# A nanobody against ribosomal protein uL29

The surface this nanobody covers is mostly helical, with leucine and phenylalanine side chains set among arginine and lysine. It belongs to large ribosomal subunit protein uL29 from Thermodesulfobium.

Target sequence: MSYKESEEIKELSSMDVETLEKKLLEARRELFNFRFQQATRQLTSTSKIKDVKRRIARILTLLAEKKRGVR

Starting nanobody: QVQLVETGGGLVQAGGSLRLSCAASGSISSLNIVGWFRQAPGKEREFVATISISKGYTYYADSVKGRFTISRDNGKNMVYLQMHSLKPEDTAIYYCAAGRYSARNVDKYELYWGQGTQVTVSS

The predicted pose of the binder on its target:
């Protein structure tokens, strides 16, 4: 696990549901923009898409975990 | 399967106003985000504005904040870009664009483009 990946997990895990939902919207908008840049051959690195996809997946997992634990 | 058709482009004097429309000819209910991009001569296509279909949240490029307003009419499958205080720098082909993505599978997504509408702002 890279240092950047470990730091991202720590950051996201400390957030509440409301904050995670806002971060999800931001990440999905970012992914939307990167995918359009890729489609118009303006994106120079595919690692940006990979990183944003990984961030979205982690947010979704954390949201599911917190919602199961909330009464 | 969604086709996007832009209308409302044209020639306008600096300081003027114009409203662009984007009609979706398929089901808009499954789209997650719709937006506008533009491409000026000799430049890369750039982001202008987006609106989330379910929540109505808007986001704008800094260059258009306060001058452009994006909105949606879900009943008519329409998205609009109201442009005010137009500048020659706003001259571009404006494209409607939309995205559909799966909540469960981030790799399952679809992107749709319109063919674009020309906006020309004369000084």
């Amino acid at each position: 696990m890279s240092y950047k990946e470990s730091e991202e997990i720590k950051e996201l895990s400390s957030m509440d549901v409301e904050t995670l939902e806002k971060k999800l919207l931001e990440a999905r908008r970012e992914l939307f923009n990167f995918r359009f840049q890729q489609a118009t051959r303006q994106l120079t690195s595919t690692s940006k898409i990979k990183d944003v996809k990984r961030r979205i997946a982690r947010i979704l997992t954390l949201l599911a975990e917190k919602k199961r634990g909330v009464r | 399967q969604v086709q996007l058709v832009e209308t409302g482009g044209g020639l306008v004097q600096a300081g003027g106003s114009l409203r662009l429309s984007c009609a979706a000819s398929g089901s808009i209910s499954s789209l997650n985000i719709v937006g506008w991009f533009r491409q000026a001569p000799g430049k890369e296509r750039e982001f202008v504005a987006t609106i989330s279909i379910s929540k109505g949240y808007t986001y704008y490029a800094d260059s258009v904040k306060g001058r452009f307003t994006i909105s949606r009419d879900n009943g008519k499958n329409m998205v609009y870009l109201q442009m005010h205080s137009l500048k020659p720098e706003d001259t571009a082909i404006y494209y409607c664009a939309a995205g559909r993505y799966s909540a469960r599978n981030v790799d399952k997504y679809e992107l749709y483009w319109g063919q674009g509408t020309q906006v020309t702002v004369s000084s």

Residues are numbered sequentially along each chain, not by an antibody scheme. All structures and outcomes here are computed, not measured, and come from assessing predicted interfaces. The starting design, which has no reliable pose on the target, is the first running best.

## CDR1 and CDR3

Problem: What does p.Asn32Glu do in the binder's CDR1?

Solution: It is predicted to be tolerated, with essentially no change. Neither version docks convincingly, and the start remains the running best.

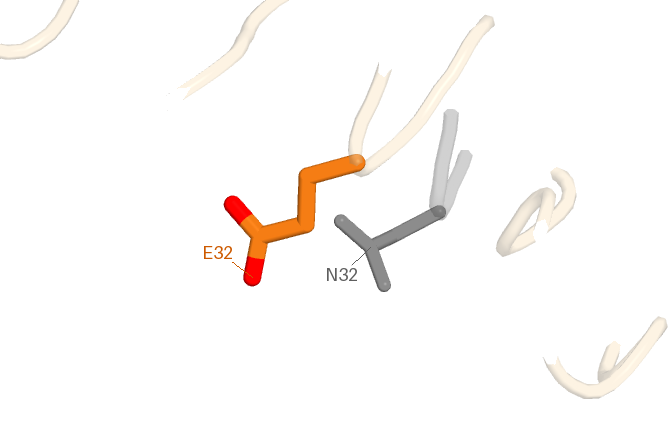
The p.Asn32Glu site, with the old side chain gray and the new one orange; target residues, blue in these close-ups, are too distant to appear. Dashes in these pictures mark polar contacts in a single prediction; the description keeps to bonds found in a majority of the models.

Problem: How does p.Ala98Met fare in CDR3?

Solution: It underperforms in silico and is dropped. Without a dependable pose before or after, contacts cannot explain why.

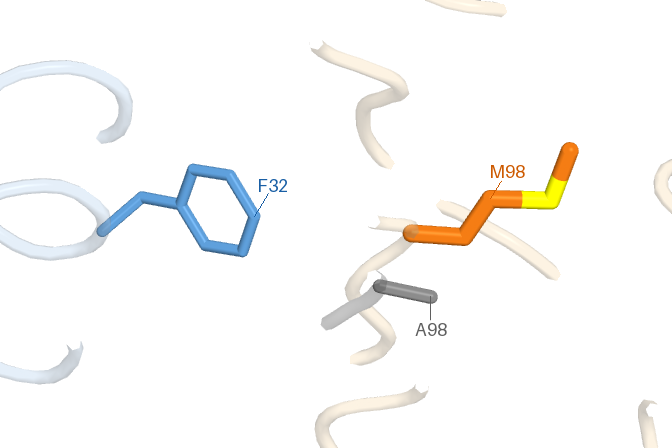
The p.Ala98Met edit beside target Phe32.

Problem: What happens when p.Asn32Glu and p.Ile33Trp in CDR1 join p.Lys108Glu in CDR3?

Solution: Predicted affinity increases greatly, and all three edits enter the running best. A defined pose emerges. Binder Trp33 lies against target Leu25, Arg28, Arg29 and Phe32 and hydrogen-bonds to the Leu25 backbone. Binder Glu32 also touches Leu25, while Glu108 has no consistent partner. The broad indole ring plausibly anchors the pose, and the added negative charge may suit this basic surface, but the edits share the credit.

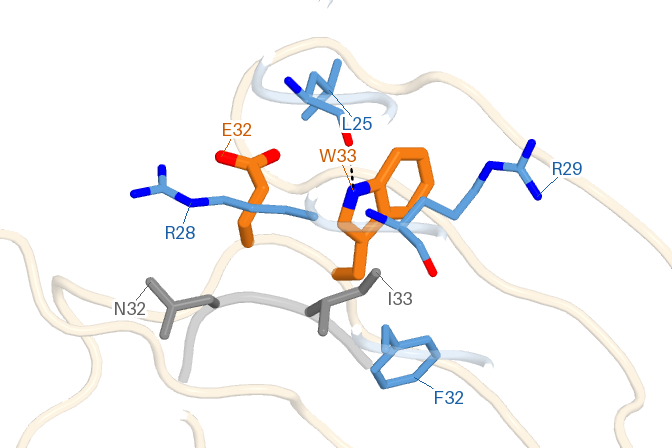
The p.Ile33Trp and p.Asn32Glu edits with target Leu25, Arg28, Arg29 and Phe32.

Problem: What follows from p.Gly99Asp in CDR3?

Solution: The design is inferior by the score and is set aside. Gly99 only grazes target Phe32, whereas Asp99 forms a salt bridge with target Arg28, which also gains contacts from binder Ser30 and Glu32. However, binder Tyr109 loses target Phe32, and binder Leu111 loses target Phe36. The lost hydrophobic packing seems to outweigh the new charge pair.

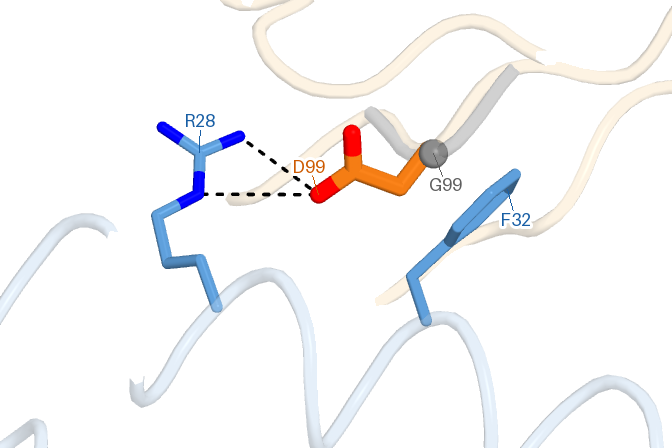
The p.Gly99Asp edit with target Arg28 and Phe32.

Problem: How does p.Val106Ile, further along CDR3, compare?

Solution: Predicted affinity decreases, so Val106 stays. Both side chains rest on target Lys53 and Ile56, leaving the decline unexplained.

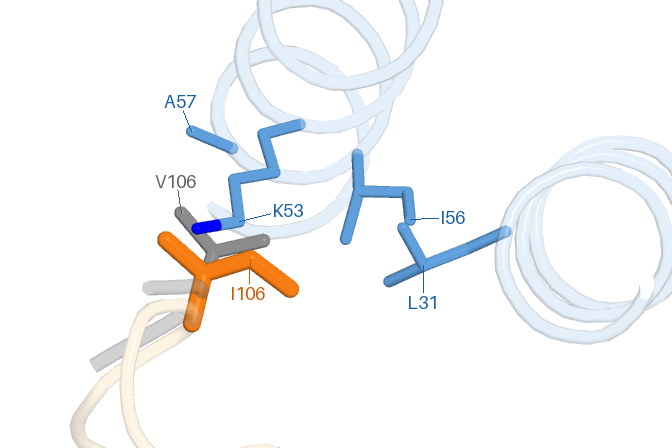
The p.Val106Ile edit near target Lys53 and Ile56.

## The loops facing target Leu25, Arg28 and Lys53

Problem: What comes of combining p.Glu32Ser and p.Trp33Ile in CDR1 with p.Tyr101Leu in CDR3?

Solution: The combination is predicted to be severely damaging and is discarded. The pose becomes uncertain. Previously, Glu32 and Trp33 cover target Leu25, and Tyr101 leans on target Arg28. Losing two aromatic rings is a likely cause, though their effects are not separated.

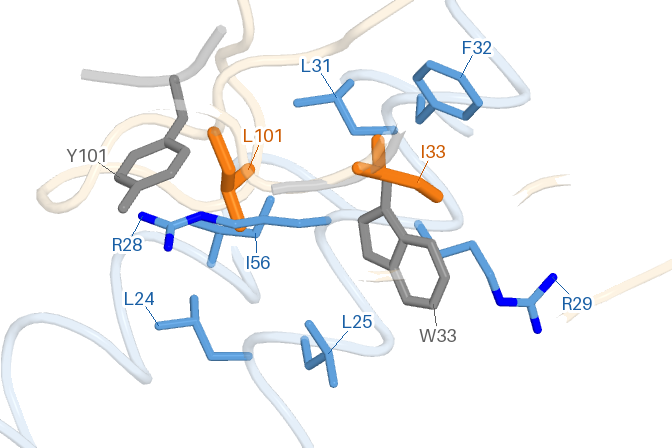
The p.Trp33Ile and p.Tyr101Leu edits, overlaid on the earlier pose near target Leu25, Arg28 and Phe32.

Problem: What does p.Tyr101Val do alone?

Solution: It is predicted to destabilize the complex greatly, and Tyr101 is retained. No trustworthy pose remains. A short, branched valine probably cannot replace tyrosine against target Arg28.

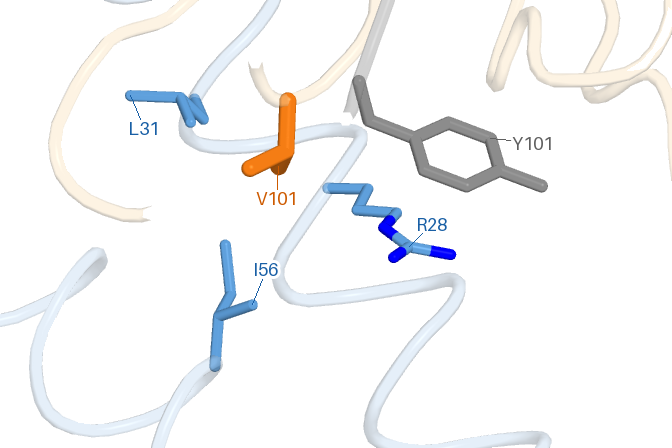
The p.Tyr101Val edit, overlaid on the earlier pose near target Arg28, Leu31 and Ile56.

Problem: How does the binder respond to p.Ser52Ala in CDR2 with p.Val106Ile and p.Asp107Glu in CDR3?

Solution: Predicted affinity decreases sharply, and the running best stands. Docking becomes unreliable. Beforehand, Ser52 touches target Leu25, Val106 meets target Lys53 and Ile56, and Asp107 forms a salt bridge with Lys53. Ile106 alone costs less, so the missing serine hydroxyl or the longer acid presumably adds to the loss.

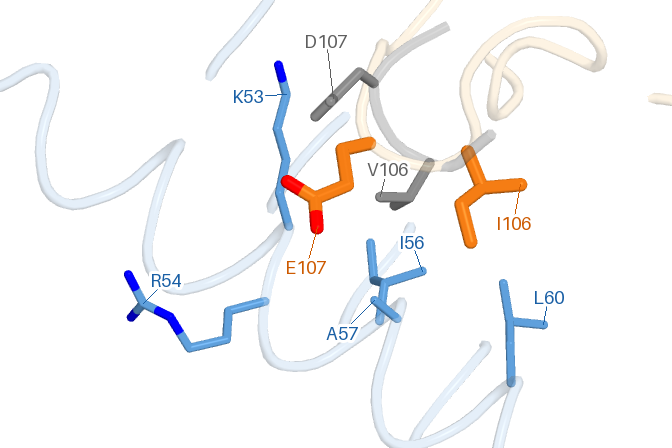
The p.Val106Ile and p.Asp107Glu edits, overlaid on the earlier pose near target Lys53 and Ile56.

Problem: What is the effect of p.Tyr101Phe in CDR3?

Solution: This design is far inferior by the score and is not kept. The ring that lay on target Arg28 is preserved, yet the pose is no longer credible. Only the hydroxyl is removed, which suggests that this position needs the polar tip as well.

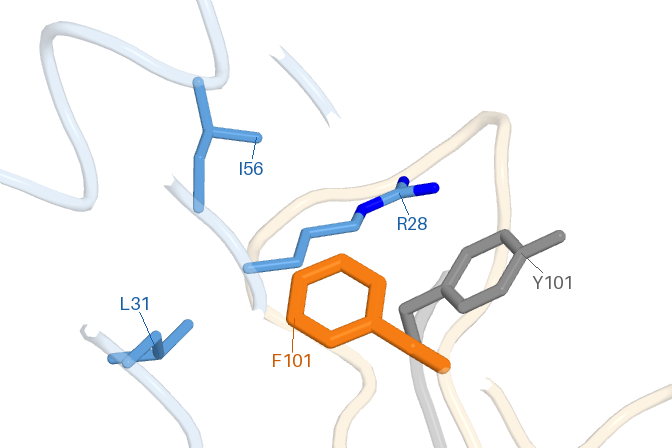
The p.Tyr101Phe edit with target Arg28, Leu31 and Ile56.

## The patch around target Phe32 and its neighbours

Problem: What does p.Tyr109Lys do in CDR3?

Solution: It is predicted to be highly damaging, so it is dropped. Tyr109 sits against target Leu31, Phe32 and Arg35, but with lysine the binder finds no clear pose. Trading a flat ring for a positive charge probably costs packing and invites repulsion from Arg35.

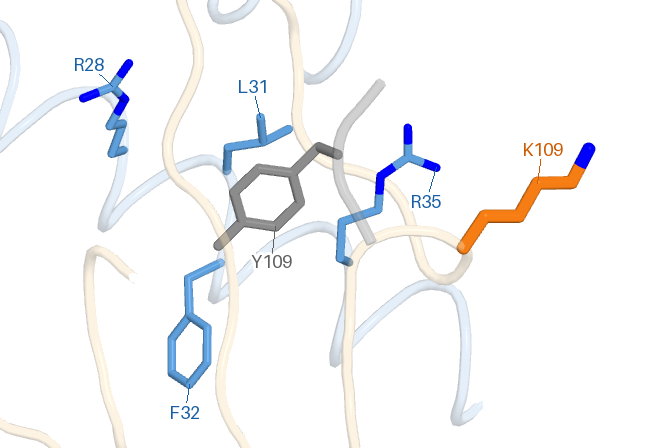
The p.Tyr109Lys edit, overlaid on the earlier pose near target Leu31, Phe32 and Arg35.

Problem: How do p.Tyr57Trp in CDR2 and p.Tyr101His and p.Leu111Asn in CDR3 fare together?

Solution: They underperform heavily in silico, and none is kept. In the running best, Tyr57 meets target Leu25, Tyr101 meets target Arg28, and Leu111 meets target Phe32, Arg35 and Phe36. The new design cannot be placed reliably. Polar asparagine seems ill suited to the phenylalanines, but any of the edits could be responsible.

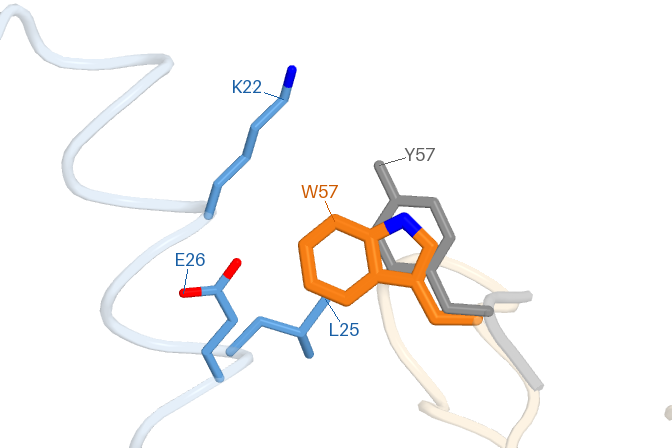
The p.Tyr57Trp edit, overlaid on the earlier pose near target Lys22, Leu25 and Glu26.

Problem: What results from p.Ser54Glu in CDR2 with p.Asp107Arg and p.Tyr109Arg in CDR3?

Solution: Predicted affinity decreases steeply, leaving the running best unchanged. No firm pose survives. Ser54 only brushes target Leu25, so the arginines are likelier causes: one replaces the acid paired with target Lys53, the other the ring beside target Arg35.

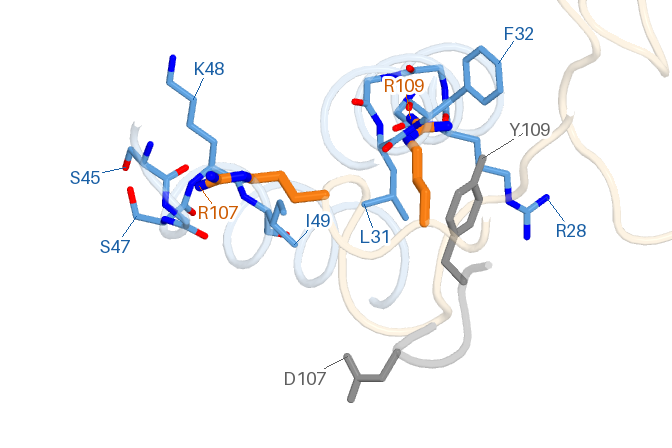
The p.Tyr109Arg and p.Asp107Arg edits, overlaid on the earlier pose near target residues including Leu31 and Phe32.

Problem: What about p.Ser54Gly, p.Asp107Thr and p.Tyr109Asn at the same positions?

Solution: These are predicted to destabilize the complex severely and are discarded. The pose is again uncertain, this time without added positive charge. Losing the salt bridge to target Lys53 and the ring on target Phe32 may be enough.

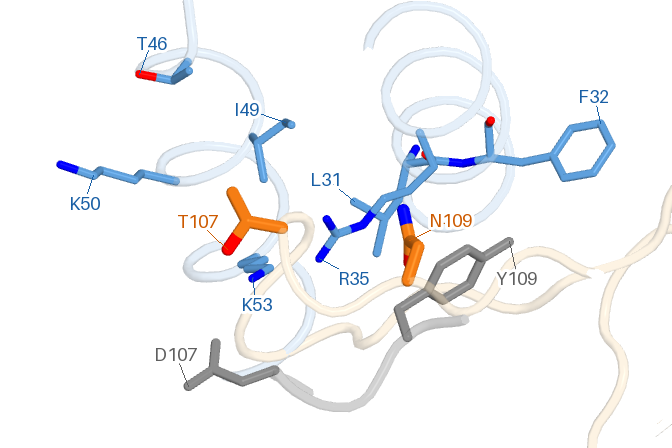
The p.Tyr109Asn and p.Asp107Thr edits, overlaid on the earlier pose near target Phe32, Arg35 and Lys53.

Problem: How does p.Gly99Tyr perform in CDR3?

Solution: It is inferior by the score, so Gly99 stays. Where glycine skims target Phe32, tyrosine presses against Phe32, Arg35 and Phe36 and hydrogen-bonds to Arg35. The binder shifts, and its Glu44, Arg45 and Thr50 gain target Gln42, Thr40 and Phe32, respectively. Meanwhile, binder Glu32 leaves Leu25, and Trp33 loses its backbone hydrogen bond and its contact with Arg28. As with aspartate, a side chain here appears to disturb more valuable contacts.

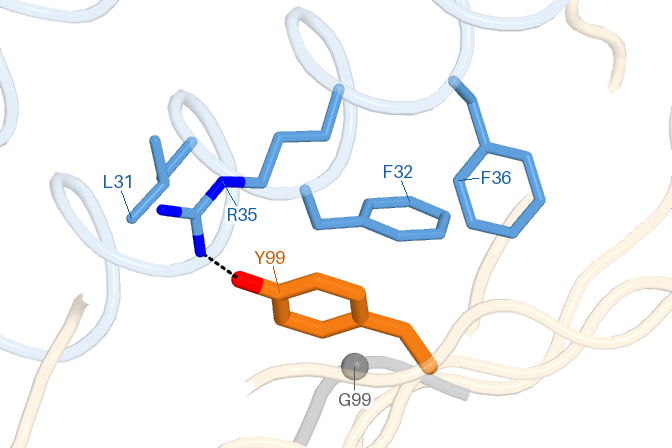
The p.Gly99Tyr edit with target Leu31, Phe32, Arg35 and Phe36.

Problem: What follows from p.Trp33Asp in CDR1 with p.Ala97Leu and p.Val106Met in CDR3?

Solution: The set is predicted to be very damaging and is not carried forward. No convincing pose remains. Aspartate cannot mimic tryptophan's coverage of target Leu25 through Phe32. Larger residues may also crowd the spots where Ala97 grazes Phe32 and Val106 meets target Lys53 and Ile56, so the cause is unresolved.

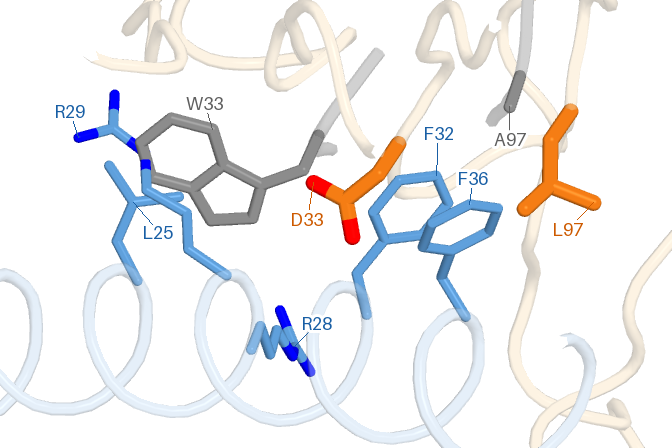
The p.Trp33Asp and p.Ala97Leu edits with target Leu25, Arg28, Phe32 and Phe36.

Problem: What is the effect of p.Tyr109Phe in CDR3?

Solution: It is predicted to be advantageous and joins the running best. Phenylalanine keeps tyrosine's contacts with target Leu31, Phe32 and Arg35, and binder Tyr101 gains a hydrogen bond to the target's Arg28 backbone. This largely nonpolar site seems to prefer a ring without a hydroxyl, unlike position 101.

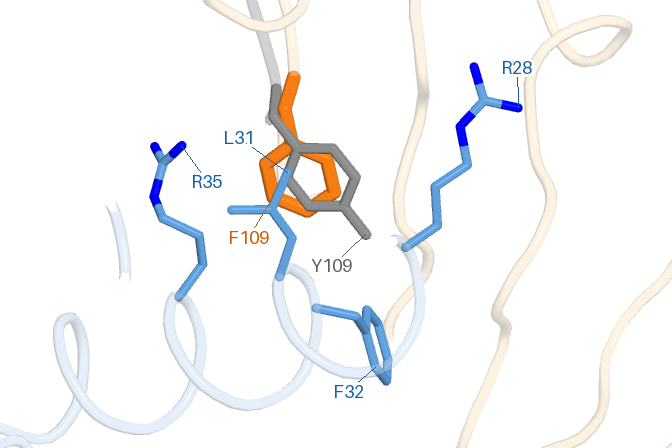
The p.Tyr109Phe edit with target Arg28, Leu31, Phe32 and Arg35.

Problem: What does p.Tyr57Ala do in CDR2?

Solution: Predicted affinity decreases drastically, so Tyr57 stays. Tyrosine rests on target Leu25, and with alanine the pose becomes doubtful. A methyl group is probably too small to cover that leucine.

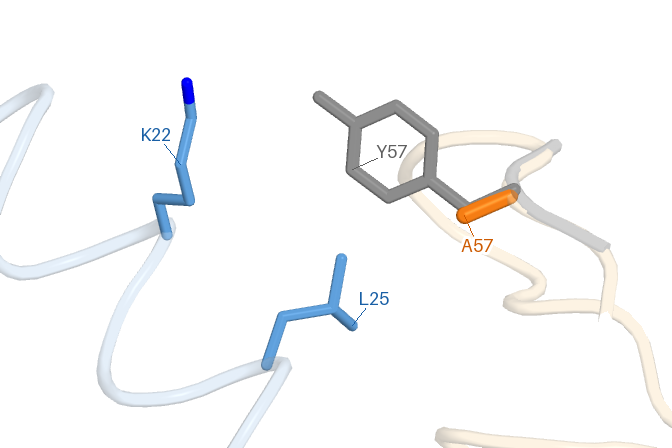
The p.Tyr57Ala edit, overlaid on the earlier pose near target Lys22 and Leu25.

## The whole interface

The overall best design carries p.Asn32Glu, p.Ile33Trp, p.Lys108Glu and p.Tyr109Phe. It far outperforms the start in silico, although its predicted interface is only moderately confident.

Final sequence: QVQLVETGGGLVQAGGSLRLSCAASGSISSLEWVGWFRQAPGKEREFVATISISKGYTYYADSVKGRFTISRDNGKNMVYLQMHSLKPEDTAIYYCAAGRYSARNVDEFELYWGQGTQVTVSS

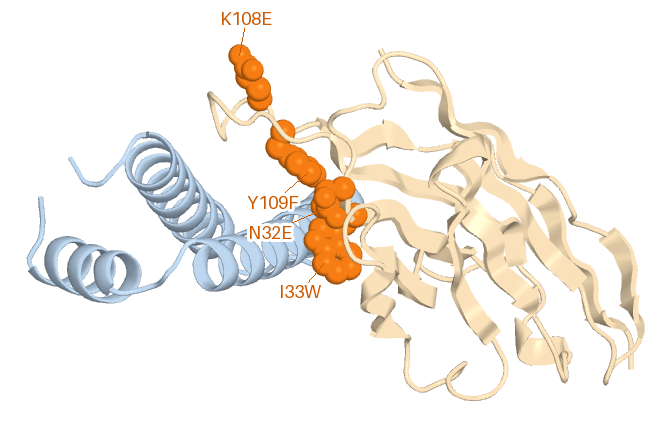
The final complex, with the target pale blue, the binder pale orange and side chains that differ from the start as orange spheres.

The predictions favor aromatic coverage of the target helix running from Leu25 to Phe36. On the binder, that means tryptophan at 33, tyrosine at 57 over target Leu25, tyrosine with its hydroxyl at 101 against target Arg28, and phenylalanine at 109 against target Leu31, Phe32 and Arg35. Binder Leu111 and framework Phe37 and Trp113 extend the nonpolar cover over the target's phenylalanines. Near target Lys53, the predictions favor valine at binder position 106 and aspartate at 107, although the evidence for Trp33, Asp107 and Leu111 comes only from combined edits.

They disfavor larger residues at binder position 99, positive charge at 109, and new contacts gained at the expense of established packing.